# Fitting a nanobody to dynein light chain roadblock-type 2

An arginine stood out at this site on dynein light chain roadblock-type 2 from Cyprinodon: a positive charge on a strand, in the company of oily phenylalanine and isoleucine side chains. The nanobody's CDR3 lay against that patch, while its CDR2 met a helix near the target's N-terminus.

Target sequence: MDGVEETLKRIESNASVAGTIVLNSEGVPIRSSFDSGTSSRYGREVSEITALARSAVRDLDPQNDLQLLCIRFNKREIIIGAENNCLLIVFKNLPE

Starting nanobody: QVQLVESGGGSAQPGGSLRLSCAVSGSNFRVNSMGWFRQAPGKQRELVARIFSATGYINYADSVKGRFTISRDNGWNTVYLQSNSLKPEDSAVYYCNVVLQLGEGYPGDQYWGQGTQVTVSS

A model of the two together, with the target as the first chain:
Amino acid sequence: MDGVEETLKRIESNASVAGTIVLNSEGVPIRSSFDSGTSSRYGREVSEITALARSAVRDLDPQNDLQLLCIRFNKREIIIGAENNCLLIVFKNLPE
Amino acid sequence: QVQLVESGGGSAQPGGSLRLSCAVSGSNFRVNSMGWFRQAPGKQRELVARIFSATGYINYADSVKGRFTISRDNGWNTVYLQSNSLKPEDSAVYYCNVVLQLGEGYPGDQYWGQGTQVTVSS
Repeated sequence: MDGVEETLKRIESNASVAGTIVLNSEGVPIRSSFDSGTSSRYGREVSEITALARSAVRDLDPQNDLQLLCIRFNKREIIIGAENNCLLIVFKNLPE
Repeated sequence: QVQLVESGGGSAQPGGSLRLSCAVSGSNFRVNSMGWFRQAPGKQRELVARIFSATGYINYADSVKGRFTISRDNGWNTVYLQSNSLKPEDSAVYYCNVVLQLGEGYPGDQYWGQGTQVTVSS
């Protein structure tokens, strides 16, 4: 979709963004900066973590849904958000 | 650790061309992505073009699409920027950027070159 591509261009224009993956509603990678094997592995792992986080959010507030999940480690960050019925995964290298 | 050395900058007339090169040196490295960013005086550093090694996907800034072409050698040791149809607004310091892989396919640290000046006369 043009909206997803425009969003990715803006995200990828940031030097701290090392790559992106777009998952469809079934958790299948449909666009990726990475090879297919890496994309499938990340897609599976992110889908599992996101499902648990979504469940936790709905347990706390049944009228709401997970909007954003951020995982930060060792000066790196993985941001997972919803965009047009897709999951958008952004891999960032944080500045010191 | 890697070192990045840019070359190929200089002066050009409007409508002219320059070819920038960035040599990446070091031991036991694999590239996740390579690219070019630029910074004009008083402005923030902005993307020009970026290529991802796993897929060959290329992201160009809208301002250079159709005029600039990013490429690389087969070994991912050198990245190039062929800059055609140059305009005065393309004048800037151009920086090479490399992101290495950390392990199998995972993005690692990023590195920058020292910059090379491109000046397009007005």

Residues are numbered sequentially along each chain, without an antibody numbering scheme. Every structure and binding effect described here was computed, not measured. At each step, a script mutated the current lead, the best design up to that point, and the variant was compared with it.

## Step 1: Arg50Asn + Gln110Tyr

The predicted binding call for Arg50Asn + Gln110Tyr was a large loss. Arg50 in CDR2 had hydrogen-bonded to the backbone of target Glu12 and Val17, while Gln110 in CDR3 only grazed Ala15, Ser16 and Asn93. The variant could not be placed reliably on the target. Asparagine may have been too short to stand in for arginine, though the bulky tyrosine could also have contributed.

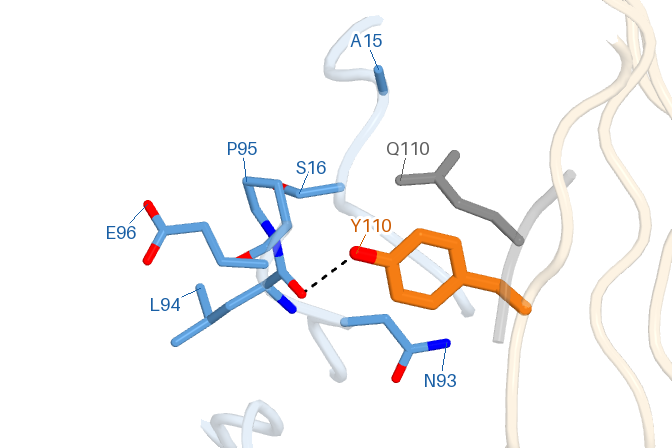
Gln110Tyr near target Ala15, Ser16 and Asn93, with the old side chain in gray, the new one in orange and target residues in blue. Each close-up shows one of several predicted models, with close polar atoms joined by dashes; the text follows the consensus of the predictions, so the two can differ.

## Step 2: Tyr57Arg

According to the prediction, Tyr57Arg bound better than the starting design, and it became the current lead. The CDR2 tyrosine had hydrogen-bonded to target Glu12 and Arg31 and rested against the latter. Arginine kept that packing, formed a salt bridge with Glu12 and hydrogen-bonded to target Ser33. Pairing with the glutamate apparently outweighed the cost of approaching Arg31, another positive charge.

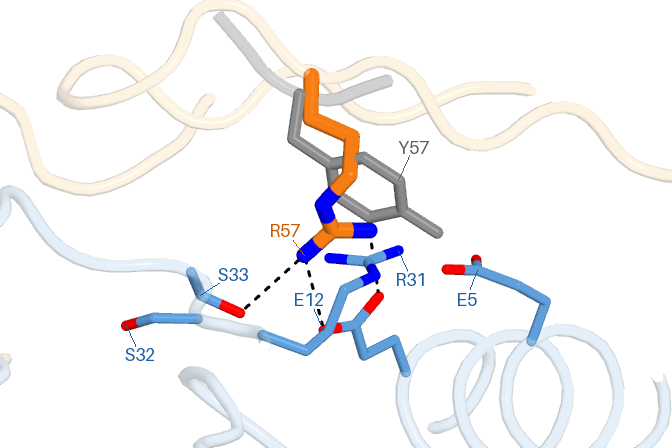
Tyr57Arg with target Glu12, Arg31 and Ser33.

## Step 3: Leu102Pro + Gln110Asn

Set against the current lead, Leu102Pro + Gln110Asn was expected to bind about equally, and was not kept. In CDR3, position 102 traded a faint contact with target Arg76 for faint ones with Thr38 and Tyr42, and Asn110 hydrogen-bonded to the Ala15 backbone. Binder Asn32 and Val99 gained packing, but Arg57 lost its hold on target Arg31 and Ser33. The changes may simply have cancelled.

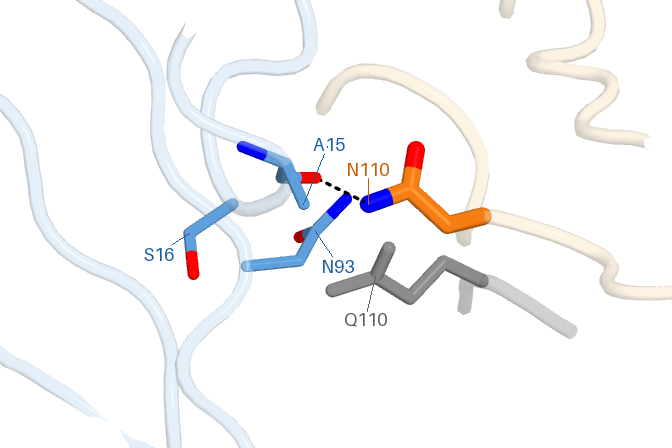
Gln110Asn beside target Ala15, Ser16 and Asn93.

## Step 4: Arg50Thr

Arg50Thr was classed as sharply lowering predicted affinity. With arginine's bonds to the target's Glu12 and Val17 backbone removed, no dependable binding pose emerged, and this time a single mutation was responsible. Arginine carries hydrogen-bond donors at the end of a long chain, a good arrangement for reaching backbone carbonyls. Threonine probably fell well short of them.

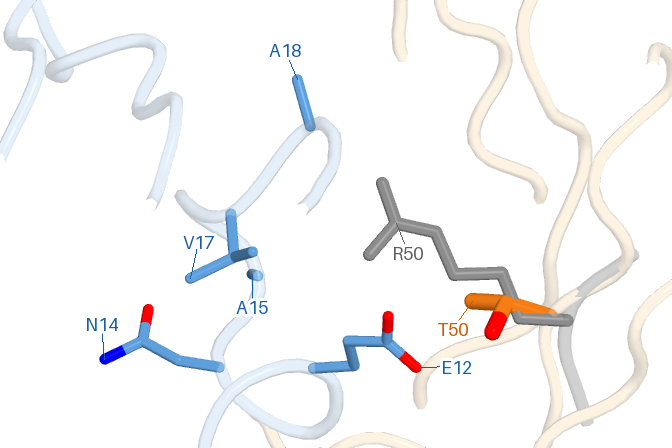
Arg50Thr facing target Glu12, Asn14, Ala15, Val17 and Ala18.

## Step 5: Leu102Lys

For Leu102Lys, the computed verdict was essentially no change, and the lead stood. Leucine had only brushed target Arg76, and lysine put a like charge near it. Binder Arg57 also stopped leaning on target Arg31. A flexible lysine at the edge of an interface can turn toward water, which might explain the lack of a clear penalty.

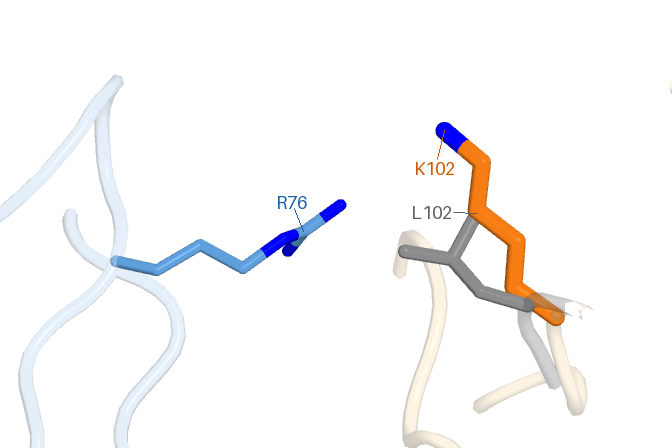
Leu102Lys next to target Arg76.

## Step 6: Asn59Tyr

The Asn59Tyr variant was modelled as binding far worse than the current lead. Asn59 in CDR2 had sat against Lys9 on the target's helix and hydrogen-bonded to its backbone. With tyrosine there, the nanobody's position became uncertain. A plausible reading is that the ring was too large for such a close approach.

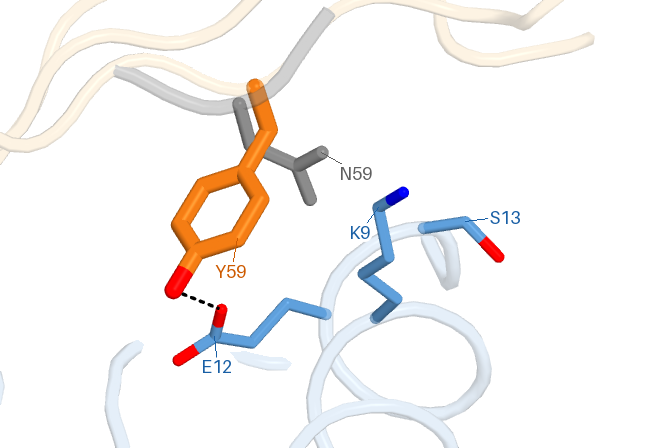
Asn59Tyr by target Lys9, Glu12 and Ser13.

## Step 7: Arg50Tyr + Ala54Pro

Next to the current lead, Arg50Tyr + Ala54Pro came out much weaker in predicted binding. The CDR2 pair removed both the arginine that bonded to the target backbone and the alanine that nestled against target Phe34 and Asp35, and no trustworthy pose was found. Proline may have distorted the loop, but replacing Arg50 alone had already produced a similar result. Even a long residue with a hydroxyl tip did not preserve the pose in this combination.

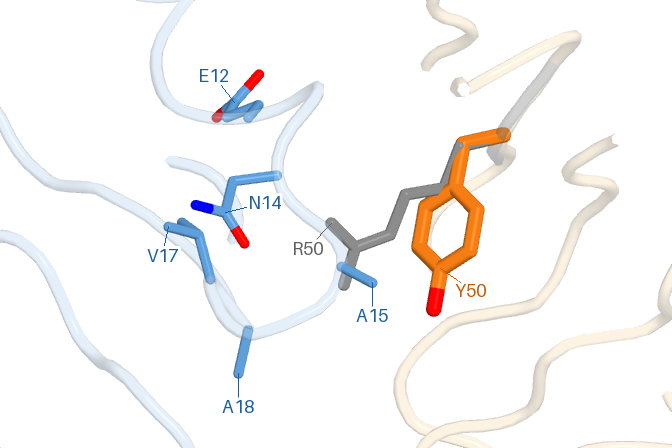
Arg50Tyr near target Glu12, Val17 and Ala18, with the variant laid onto the earlier design's pose.

## Step 8: Leu102Ile + Tyr106Lys

Leu102Ile + Tyr106Lys was rated affinity-lowering in the prediction. Ile102 settled against target Phe34, Tyr42 and Phe91, but position 106 gave up its packing on Tyr42 and was left skimming Arg76. Neighbouring Pro107 came away from target Ala18 and Phe34, and new contacts elsewhere did not compensate. Lysine looks a poor match for an oily patch that already holds a positive charge, although it was not tested alone.

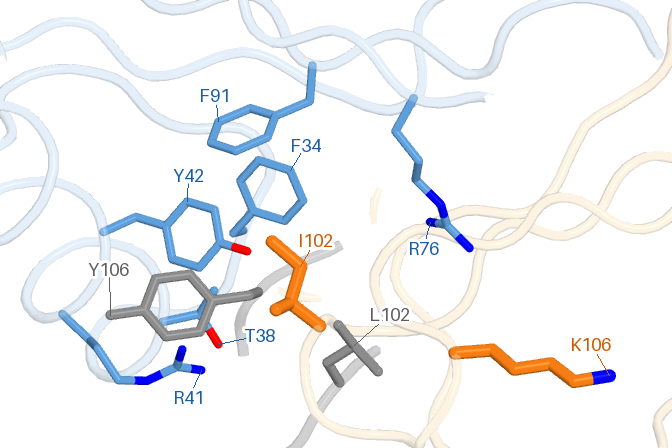
Leu102Ile + Tyr106Lys among target Phe34, Tyr42, Arg76 and Phe91, with the old binder laid onto the new pose.

## Step 9: Tyr106Trp + Asp109Asn

The computed result for Tyr106Trp + Asp109Asn was a large gain, making it the new lead. Where the previous lead's tyrosine had rested on target Tyr42, Trp106 packed against Phe73, Arg76, Ile78 and Phe91 and hydrogen-bonded to Asn93. Position 109 exchanged its salt bridge with Arg76 for a hydrogen bond. In CDR1, Arg30 gained a salt bridge to target Asp35 and Asn32 met Phe34, while Ala54, Arg57 and Pro107 each shed some contact.

Tryptophan offers a broad nonpolar face and a ring NH, which would suit a greasy patch bordered by an asparagine. That is an appealing explanation, but the two mutations arrived together and their shares are unknown.

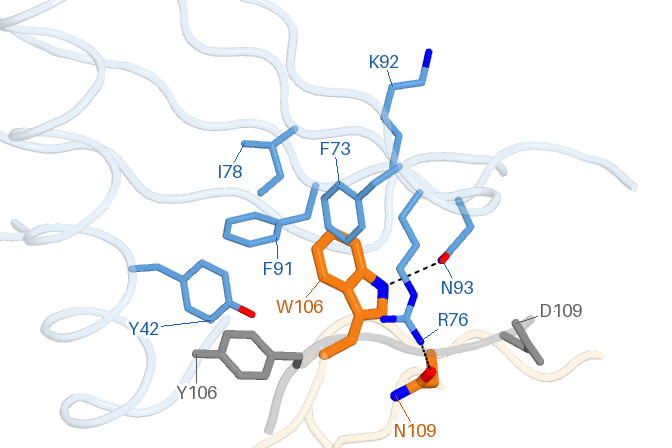
Tyr106Trp + Asp109Asn with target Phe73, Arg76, Ile78, Phe91 and Asn93.

## Step 10: Arg57Tyr + Trp106Phe

By the prediction, Arg57Tyr + Trp106Phe bound far less well than the current lead. Tyr57 lost the salt bridge to target Glu12 and made only glancing contact with the target. Phe106 covered the same residues as tryptophan but, lacking a ring NH, could not hydrogen-bond to Asn93. Step 2 had already favored arginine at 57, so the loss cannot be assigned to the smaller ring alone.

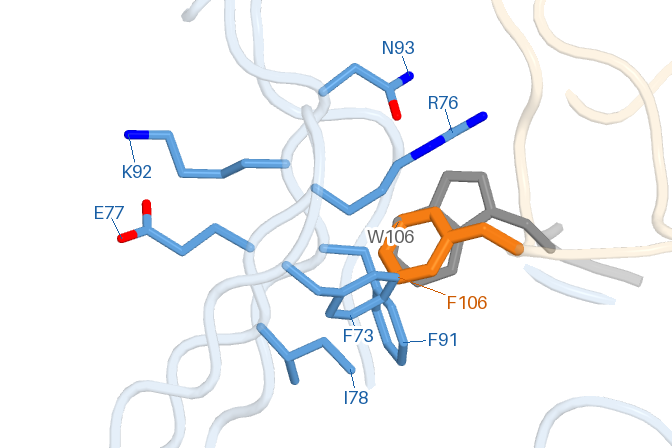
Trp106Phe against target Phe73, Arg76, Ile78, Phe91 and Asn93.

## Step 11: Gly108Asp

Compared with the current lead, Gly108Asp was expected to bind much more weakly. The CDR3 glycine had used its backbone to hydrogen-bond to target Asn93, and aspartate replaced this with a salt bridge to Arg76. Binder Asn32, Val99 and Gln101 also lost their contacts with target Phe34, Ala18 and Thr38, respectively, despite small gains elsewhere. Glycine probably allowed a close fit or backbone shape that was worth more than the charge pair.

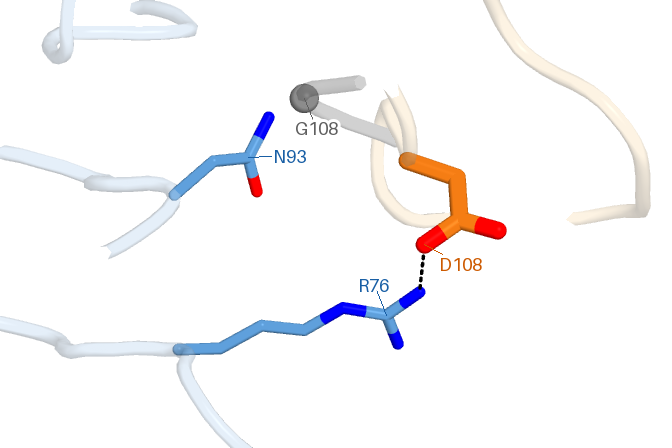
Gly108Asp near target Arg76 and Asn93, with the old binder laid onto the new pose.

## Step 12: Ser33Leu + Arg57Gln

Ser33Leu + Arg57Gln was labelled as reducing predicted affinity. The binder's position 33, in CDR1, hardly met the target with either side chain. Gln57 hydrogen-bonded to target Arg31 but gave up the Glu12 salt bridge. Binder Asn59 shifted its hydrogen bond from target Lys9 to Glu12, and framework Asp62 lost its salt bridge with Lys9. The result fits a preference for positive charge at 57, though the leucine may share the blame.

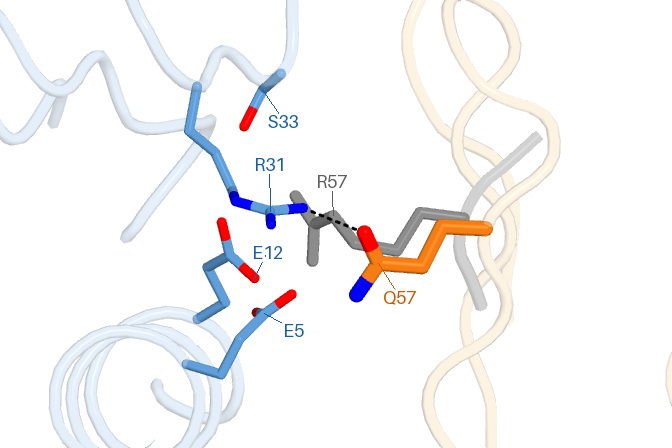
Arg57Gln with target Glu12, Arg31 and Ser33.

## Step 13: Leu100Val + Gln110Met

The predicted call on Leu100Val + Gln110Met was a gain, and both CDR3 mutations were carried forward. Position 100 had no lasting contact with the target before or after. In the outgoing lead, Gln110 had hydrogen-bonded to the backbone of target Ala15 and Ser16 and touched Ala18, whereas methionine packed against Ser16, Ala18 and Asn93. A flexible nonpolar chain may have filled this spot at a lower cost in shedding water, but valine could also have helped by shaping the loop.

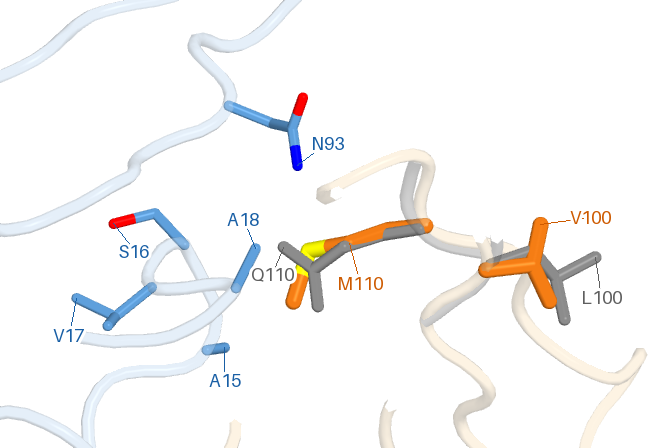
Gln110Met and Leu100Val, shown with target Ala15, Ser16, Val17, Ala18 and Asn93.

## Step 14: Val31Ile

In the model, Val31Ile bound about as well as the current lead, and it was not adopted. Neither valine nor isoleucine at this CDR1 position kept steady contact with the target, so the extra carbon presumably had nothing to grip.

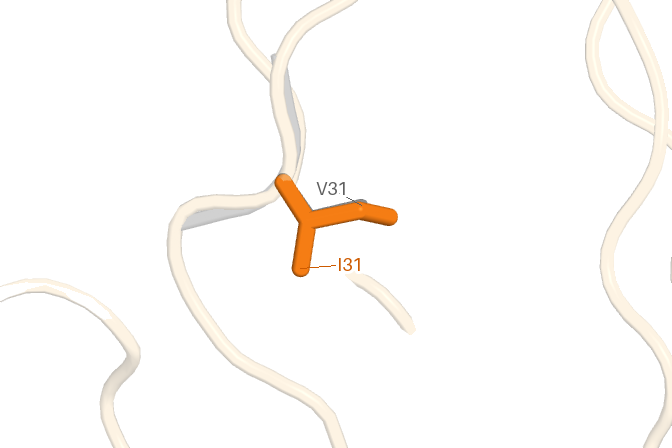
Val31Ile, with no target residue close enough to be drawn.

## Step 15: Ser53Ala

Ser53Ala and the current lead were about level in computed binding, so serine stayed. Although it lay in CDR2 between Phe52 and Ala54, position 53 did not engage the target as either residue. Its hydroxyl seemed dispensable.

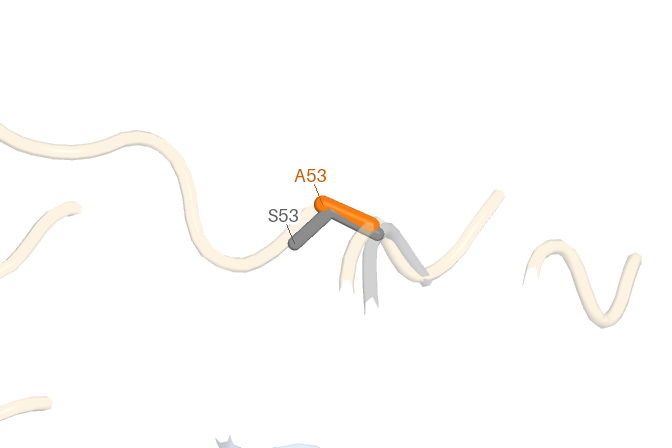
Ser53Ala, which has no target residue near enough to appear.

## Step 16: Val31Ile + Glu104Gly

Val31Ile + Glu104Gly was marked as roughly preserving predicted affinity, and the lead was unchanged. Ile31 again stayed clear of the target, and CDR3 position 104 only grazed target Arg41 as either glutamate or glycine. Trp106 added contact with target Tyr42 and Met110 with Val17, while Gln101 lost its hydrogen bond to Thr38. Since Val31Ile alone had made little difference, the glutamate probably contributed little too.

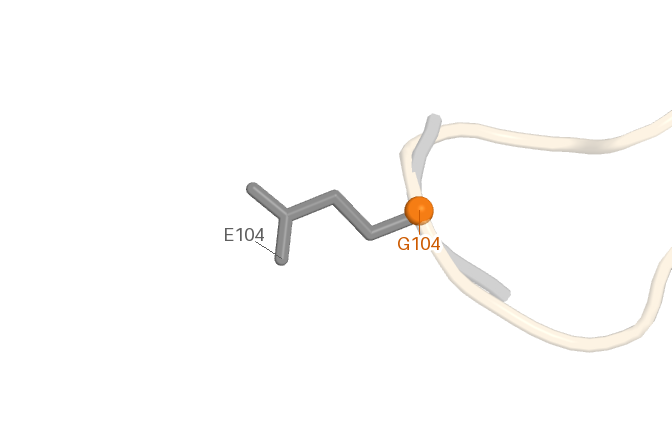
Glu104Gly, shown without target residues because none is close enough.

## The resulting nanobody

The best design was the lead from step 13, carrying Tyr57Arg + Leu100Val + Tyr106Trp + Asp109Asn + Gln110Met. It was predicted to bind far better than the starting nanobody, with a confidently modelled interface.

Final sequence: QVQLVESGGGSAQPGGSLRLSCAVSGSNFRVNSMGWFRQAPGKQRELVARIFSATGRINYADSVKGRFTISRDNGWNTVYLQSNSLKPEDSAVYYCNVVVQLGEGWPGNMYWGQGTQVTVSS

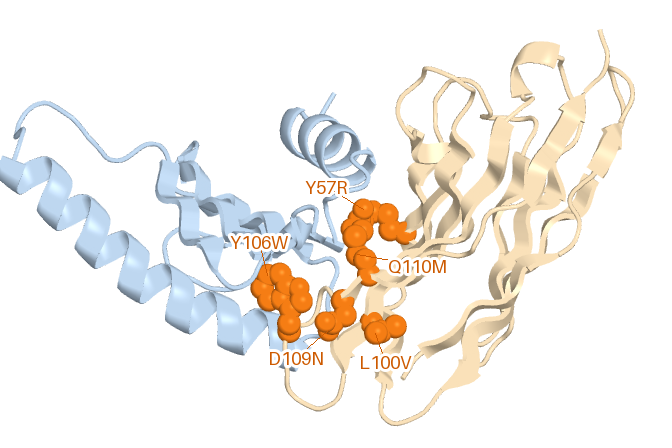
The whole final complex, with the target in pale blue, the binder in pale orange and the side chains that differ from the start as orange spheres.

## What this target wants from a binder

In CDR2, the predictions favor arginine at 50 to reach the backbone of target Glu12, Val17 and Ala18, and arginine at 57 to pair with the Glu12 side chain. They also prefer compact, polar asparagine over tyrosine at 59, close to the target's helix.

In CDR3, they favor tryptophan at 106, covering target Phe73, Arg76, Ile78 and Phe91 while hydrogen-bonding to Asn93, followed by the existing Pro107 and a glycine at 108 whose backbone also meets Asn93. Methionine at 110 appears to suit the surface around Ser16 and Ala18. The support for Trp106 and Met110 comes from paired mutations, with Asn109 and Val100 respectively. Binder positions 31, 53, 102 and 104 looked tolerant but offered no predicted gain.

The predictions argue against replacing either CDR2 arginine, adding a bulky ring at 59 or, less directly, putting lysine at 106. They also warn against chasing the conspicuous charge of target Arg76: a new salt bridge to it accompanied a large predicted loss, while a large predicted gain came in a variant that gave one up and laid a broad ring across the surrounding patch.